Biochemist: The target is a phage gp6-like head-tail connector protein from Alphaproteobacteria: MRRTIVQPASLAGEPLGELKSWLGITRPADDTMLVALLEASHALCEAFTGRVPLAQLVEEELPFLGGAHDLAVEPVRALVSVEEIADDATRLPLAGEDYDFAIAAGGRARISFSSRGDGRTLAVRVEAGIAADWASLPPPLRQGIIRLAAHHFRERDRPAEARSAQAGVAAPASVTALWLPWRVRKLA

The starting minibinder is: MTEEEKILAKAVLKIANEALEERDKLVEEGMDEDEAIVKAFSEAMYKLMDYYKEVRKELKKKKQ

Here is the predicted structure of the unmutated complex.
């Protein structure tokens, strides 16, 4: 199952301002690097927790076959579209009567098909994320994203061998401790 | 967006995807998944920083 980010979360507004405040920076000279670090920190938060922190528009591909299929991305906030990808790569909306879409209380989404389907690729597009905006993101998630970005910004001039010699600095456990309560529980 | 911003936005996407591959490699080699995630993404953030320095250096040359 392949996932594509159709529209990523923006980290250039409030998140950038908060990071700059944390670092004591008022000038814009490093804004581009700071946003890039925030984007990478946000991606790590997703990888660690198994949940998208800020809402993004994502698309998952799955085969149009009968039965039920769980989306990998969570938490799903809304279904946007279900399209069949034809052999020539054109996209045709799947009729609403051909599928059932459900979002469980924890944000896990499932799509079920009433027919066997034709085995073509379906593109299921959803909005997914814990929070719709930065202000609504739980404070520990915000703090971890900010601290990780700030840590690497402060380390920007250190030589590579010094980074490797300080493995504890490369893996800031205090950040992952802040994120741990949001981590998706493993089943089985 | 400035040229710098475009270059770095593409780099973030590329480096994030590479970090997920490195995580999978580390797990296959026996590393705990939690440790592998943190290691791979921390290395990706350092790689991003090093790449940023090269981008700034190249853009500075063009302005001279």
């Amino acid at each position: 199952m392949r996932r594509t980010i159709v529209q990523p979360a923006s980290l250039a507004g409030e998140p950038l301002g908060e990071l700059k405040s944390w670092l004591g920076i008022t000038r814009p000279a490093d804004d581009t690097m700071l946003v890039a670090l925030l984007e990478a920190s946000h991606a790590l938060c997703e990888a660690f927790t198994g949940r998208v922190p800020l809402a993004q528009l994502v698309e998952e591909e799955l085969p149009f076959l009968g039965g039920a299929h769980d989306l990998a991305v969570e938490p799903v906030r809304a279904l946007v579209s279900v399209e069949e990808i034809a052999d020539d790569a054109t996209r045709l909306p799947l009729a609403g009567e051909d599928y059932d879409f459900a979002i469980a209380a924890g944000g896990r989404a499932r799509i079920s098909f009433s027919s066997r389907g034709d085995g073509r690729t379906l593109a299921v597009r959803v909005e997914a994320g814990i929070a719709a905006d930065w202000a609504s993101l739980p404070p520990p998630l915000r703090q971890g994203i900010i601290r990780l970005a700030a840590h690497h910004f402060r380390e920007r001039d250190r030589p590579a061998e010094a980074r490797s010699a300080q493995a504890g600095v490369a893996a800031p456990a205090s950040v992952t401790a802040l994120w741990l309560p949001w981590r998706v529980r493993k089943l089985a | 967006m400035t040229e710098e911003e475009k270059i770095l936005a593409k780099a973030v996407l590329k480096i994030a995807n590479e970090a997920l591959e490195e995580r999978d490699k580390l797990v296959e080699e026996g590393m705990d998944e939690d440790e592998a995630i943190v290691k791979a993404f921390s290395e990706a953030m350092y790689k991003l920083m090093d790449y940023y320095k090269e981008v700034r250096k190249e853009l500075k040359k063009k302005k001279q």

Structural biologist: All structures and outcomes here are computed rather than measured, so real binding may differ.

Biochemist: How would you rate Y46F, in the binder's second helix?

Structural biologist: Most likely a large benefit to predicted binding. Both rings lie against the target's His152, Glu155 and Arg163, so the contacts don't explain the gain. Perhaps tyrosine's hydroxyl is costly to bury there. This design becomes the current lead.

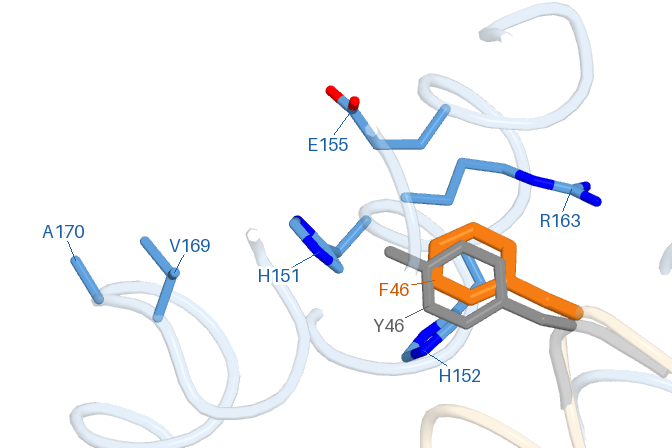
Y46F near target His152, Glu155 and Arg163, with the old side chain gray, the new one orange and target residues blue. Dashes in these pictures mark polar contacts in a single prediction; the discussion ignores those that don't recur across predictions.

Biochemist: Is it correct that M45L, next door, outperforms the current lead?

Structural biologist: No, it is predicted to underperform. The binder's Met45 reaches the target's Leu37, Ala40, Ser41, Leu148 and His152. Leucine loses Leu37 and Ser41, which suggests that this pocket suits a longer, unbranched chain.

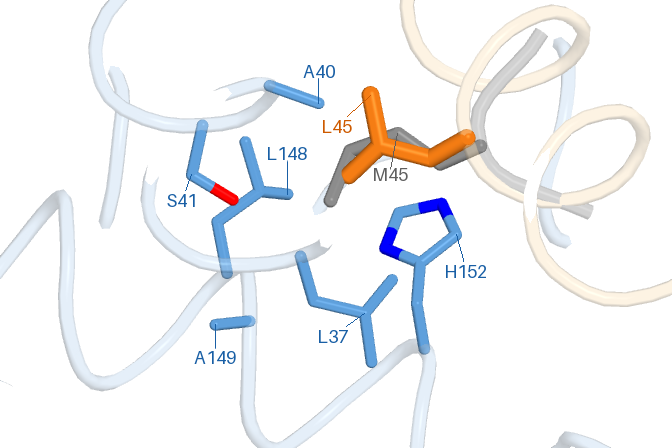
M45L with target Leu37, Ala40, Ser41, Leu148 and His152.

Biochemist: What does D50N do to binding?

Structural biologist: Decline, in the prediction. Asp50, on the binder's second helix, forms a salt bridge with the target's Arg163. Asparagine is similar in size but neutral and finds no lasting partner, so the charge seems to matter.

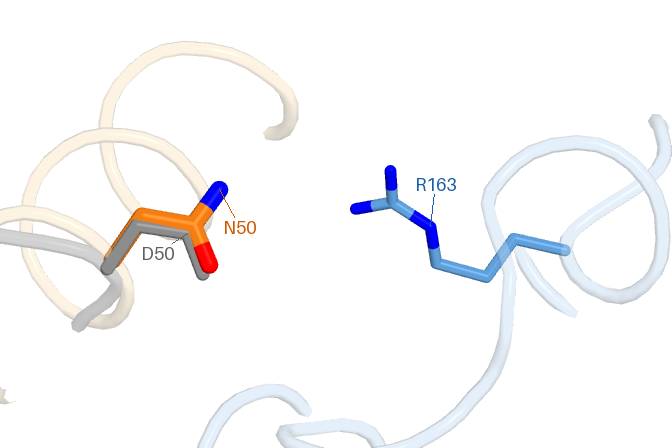
D50N with target Arg163.

Biochemist: Might M49W, in the same helix, be expected to bind more poorly?

Structural biologist: Yes, much poorer binding is expected. The binder's Met49 nestles against the target's Met33, Leu37, His152 and Arg156. Tryptophan loses Leu37 and His152. It gains a hydrogen bond to Arg156's backbone, but the binder's Lys53 loses its own. The rigid ring probably cannot settle where methionine does.

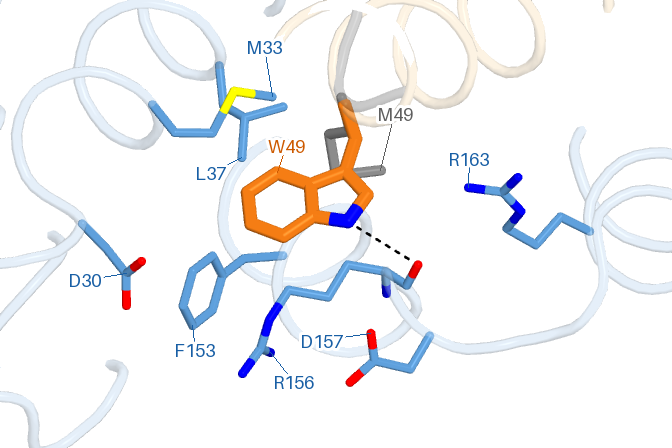
M49W with target Met33, Leu37 and Arg156.

Biochemist: Is L8R, in the first helix, a stronger binder than the current lead?

Structural biologist: No, it is modelled as weaker. The binder's Leu8 rests on the target's Thr32 and Ala36. Arginine keeps Ala36, adds Val35 and forms a salt bridge with Glu39, but leaves Thr32. An exposed ion pair may be poor compensation for that nonpolar packing.

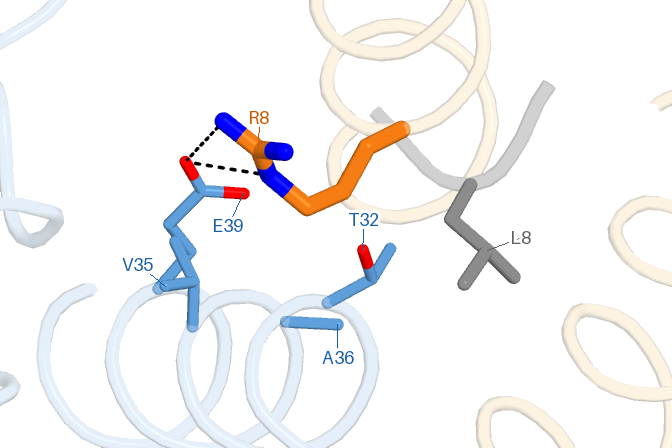
L8R with target Thr32, Val35, Ala36 and Glu39.

Biochemist: True or false: F41V, in the second helix, would favor binding.

Structural biologist: False; it is predicted to disfavor binding strongly. The binder's Phe41 covers the target's Ala43, Leu44 and Ala47. Valine keeps Leu44 and picks up Leu148, but loses both alanines. Despite new contacts elsewhere, it is probably too small for this hydrophobic patch.

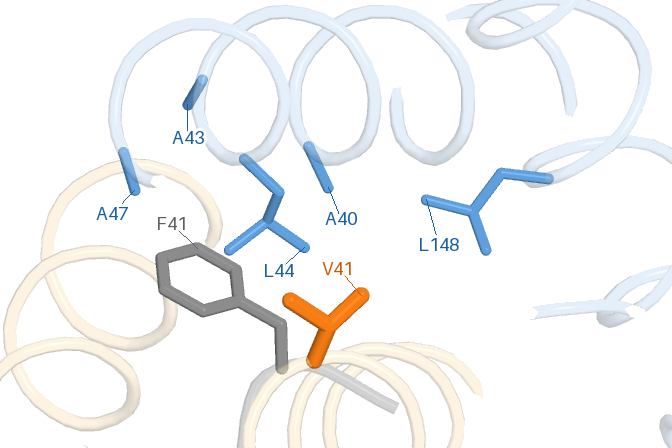
F41V with target Ala43, Leu44, Ala47 and Leu148.

Biochemist: How do you rate F46D?

Structural biologist: Very harmful, most likely. Aspartate hydrogen-bonds to the target's His152 but gives up the ring's packing against His152, Glu155 and Arg163. The binder's Lys53 also loses a salt bridge with the target's Asp157. One polar bond apparently cannot replace a broad aromatic face.

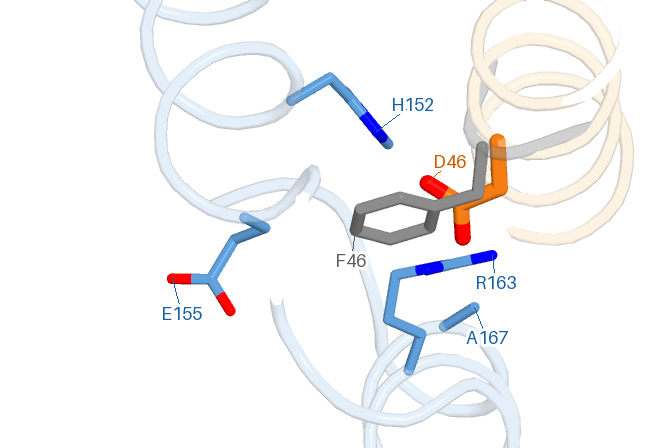
F46D with target His152, Glu155 and Arg163.

Biochemist: Would it be correct to say that E4Q, A9G and F46I together outperform the current lead?

Structural biologist: No, they are predicted to fall far behind. In the binder's first helix, Glu4 hydrogen-bonds to the target's Thr32 and Ala9 grazes Glu39. The variant has no reliable placement on the target, so its contacts are unknown. Glycine can loosen a helix and isoleucine removes the ring at 46, but this design cannot apportion the blame.

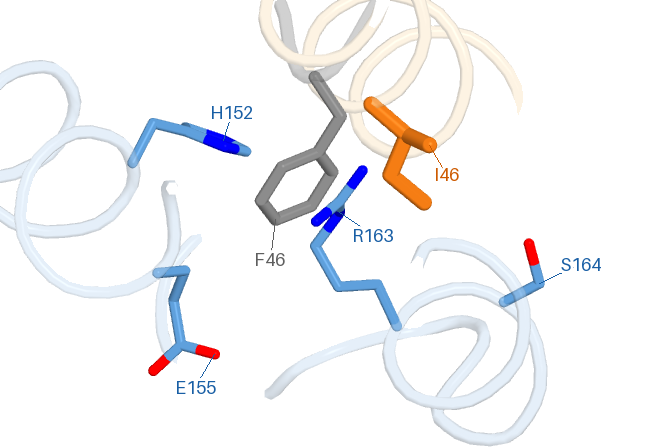
F46I with target His152, Glu155, Arg163 and Ser164.

Biochemist: Give me a verdict on the effect of F41W.

Structural biologist: Decline, and a large one by prediction. Tryptophan touches the same target residues as phenylalanine, Ala43, Leu44 and Ala47, so the contacts offer no explanation. Since valine also fares badly, I infer a close requirement for size and shape.

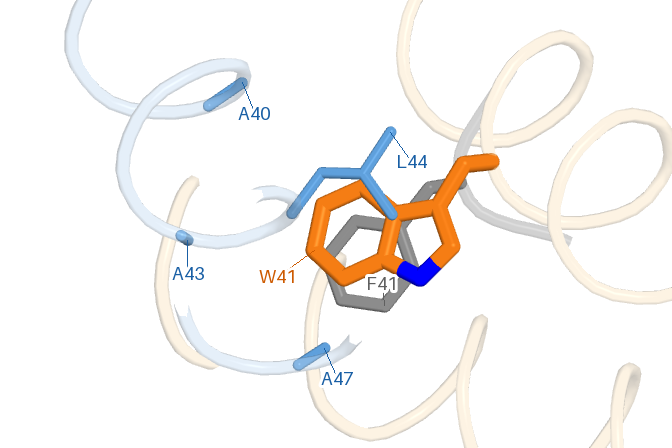
F41W with target Ala43, Leu44 and Ala47.

Biochemist: Should we expect poorer binding from S42H, one position along?

Structural biologist: No, it should bind better, according to the prediction. Histidine keeps serine's hydrogen bond to the target's His152, though not its contact with Ala167. The binder also loses a little packing elsewhere, so the reason is unclear; the larger side chain may make that bond more comfortably. This is now the current lead, carrying Y46F and S42H.

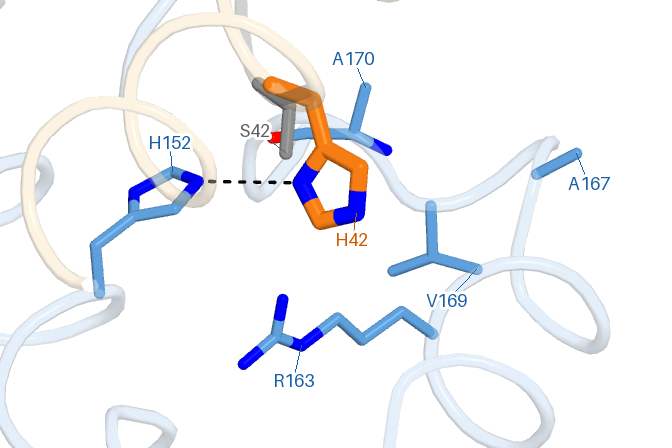
S42H with target His152, Ala167 and Val169.

Biochemist: With His42 in the binder, is M45L stronger than the current lead?

Structural biologist: No, it is computed to be much weaker. Leucine holds the target's Ala40, Leu148 and His152 but again misses Leu37, while contacts shift elsewhere. Seeing this in two backgrounds supports the idea that methionine's reach matters.

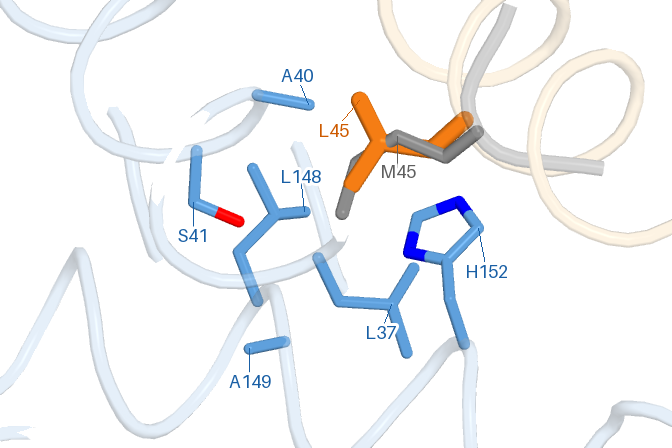
M45L with target Leu37, Ala40, Leu148 and His152.

Biochemist: True or false: D50I would favor binding relative to the current lead.

Structural biologist: False; the prediction is much less favorable. The salt bridge to the target's Arg163 disappears, and isoleucine makes no stable contact in its place. As with asparagine, losing the negative charge is the likely cause.

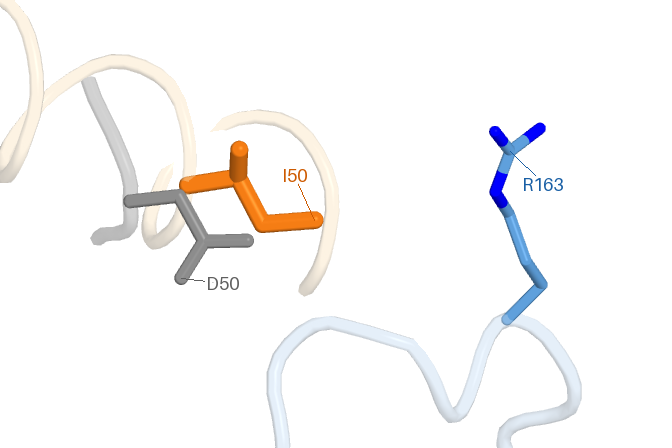
D50I with target Arg163.

Biochemist: What rating does V38I get, earlier in the second helix?

Structural biologist: Neutral, most likely. The binder's Val38 only brushes the target's Thr176, whereas isoleucine lies against Pro172, Ala173 and Thr176. There seems to be room here, but filling it brings no predicted gain, so valine stays.

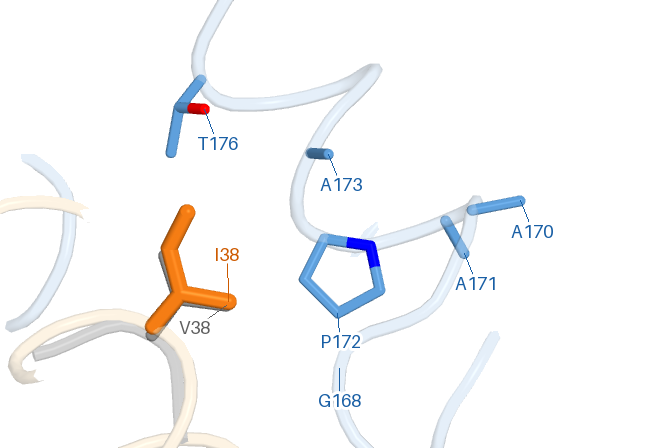
V38I with target Pro172, Ala173 and Thr176.

Biochemist: Is it correct that L8H, A16Q and F46L together beat the current lead?

Structural biologist: No, they are predicted to do far worse. In the current lead, Leu8 touches the target's Thr32, Ala16 in the same helix skims Ala43, and Phe46 meets His152, Glu155 and Arg163. The variant cannot be placed with confidence. It makes two positions more polar and removes a ring, and any of these swaps could contribute.

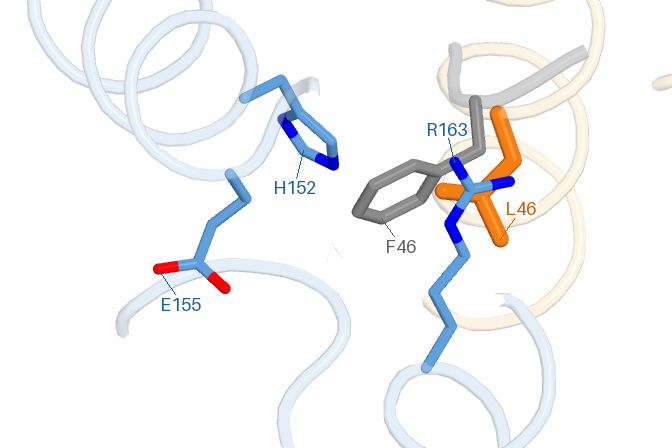
F46L with target His152, Glu155 and Arg163, the variant laid onto the earlier design's pose.

Biochemist: And a verdict on F46I on its own?

Structural biologist: Decline, predicted to be steep. Isoleucine touches the target's Arg163 and Ser164 but loses His152 and Glu155, and the binder's His42 loses its hydrogen bond to His152. Being hydrophobic is apparently not enough at 46; a flat ring seems to be needed.

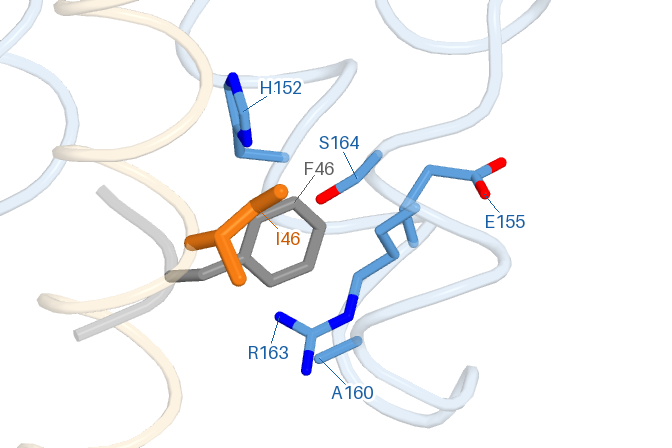
F46I with target His152, Glu155, Arg163 and Ser164.

Biochemist: Might E4A, L8M and I37L together bind more poorly?

Structural biologist: No, better binding is expected. In the binder's first helix, Ala4 retains little of glutamate's contact with the target's Thr32, while Met8 rests on it as leucine did. In the second, leucine at 37 keeps isoleucine's contacts with the target's Leu44 and Ala47 and adds Phe48. That extra packing may help, as may alanine's preference for helices, but no swap is tested alone. All three join the current lead.

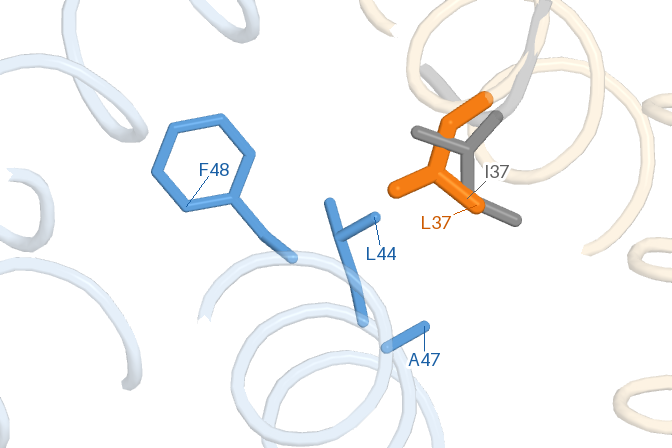
I37L with target Leu44, Ala47 and Phe48.

Biochemist: Does E5H, in the first helix, make a stronger binder?

Structural biologist: No, the two are predicted to be about equivalent. The binder's Glu5 hardly reaches the target's Thr32. Histidine leans on Val35, and the binder's Met8 and Val12 gain contacts with the target's Ala36 and Ala40. This edge of the interface seems to contribute little, and the swap is not kept.

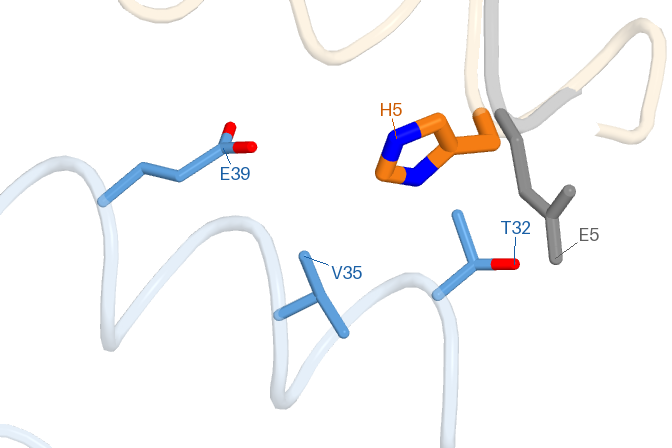
E5H with target Thr32, Val35 and Glu39.

Biochemist: True or false: D34L, in the second helix, would favor binding.

Structural biologist: False; predicted binding is about unchanged. The binder's Asp34 forms a salt bridge with the target's Arg183, while leucine packs against Arg183 and Phe48. The binder's Val38 and His42 lose contacts with the target's Pro172 and Val169. Gains and losses may roughly cancel, and aspartate stays.

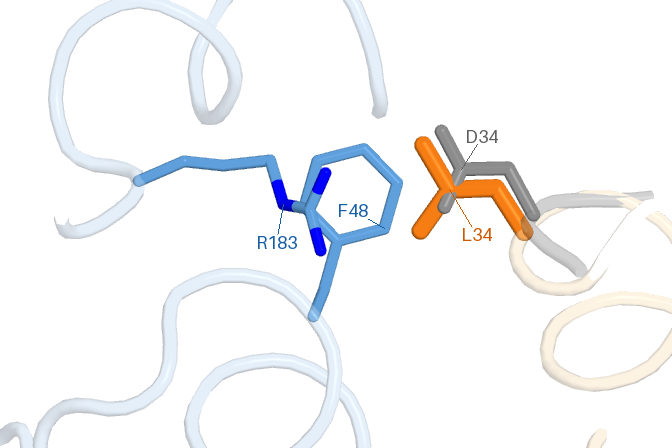
D34L with target Phe48 and Arg183.

Biochemist: Which design comes out best overall?

Structural biologist: The one carrying E4A, L8M, I37L, S42H and Y46F. It is predicted to bind far better than the start, with a confidently modelled interface: MTEAEKIMAKAVLKIANEALEERDKLVEEGMDEDEALVKAFHEAMFKLMDYYKEVRKELKKKKQ

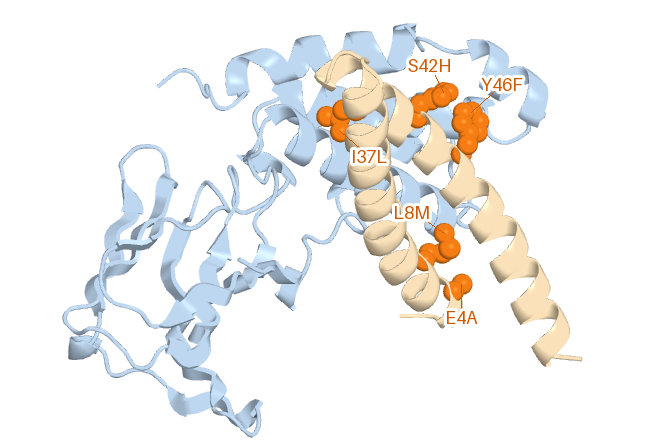
The whole final complex, with the target pale blue, the binder pale orange and side chains that differ from the start as orange spheres.

Biochemist: So what does this target want from a binder?

Structural biologist: The predictions favor a closely fitted, largely hydrophobic face on the binder's second helix. They favor Phe41 over the target's Ala43 and Leu44, flexible methionines at 45 and 49 reaching the target's Leu37 and His152, and Phe46 against His152, Glu155 and Arg163. The favored polar partners are the binder's His42, hydrogen-bonded to the target's His152, and Asp50, paired with the target's Arg163.

The binder's Leu37, against the target's Phe48, and Met8, against Thr32, suit the best design, though their separate contributions are unknown. Binder positions 5, 34 and 38 tolerate the swaps tried without gaining from them.

The predictions argue against valine or tryptophan at 41, leucine at 45, a hydroxyl or a missing ring at 46, tryptophan at 49, a neutral residue at 50 and arginine at 8. Added contacts alone do not reliably improve predicted binding; shape and well-placed charge seem to count for more.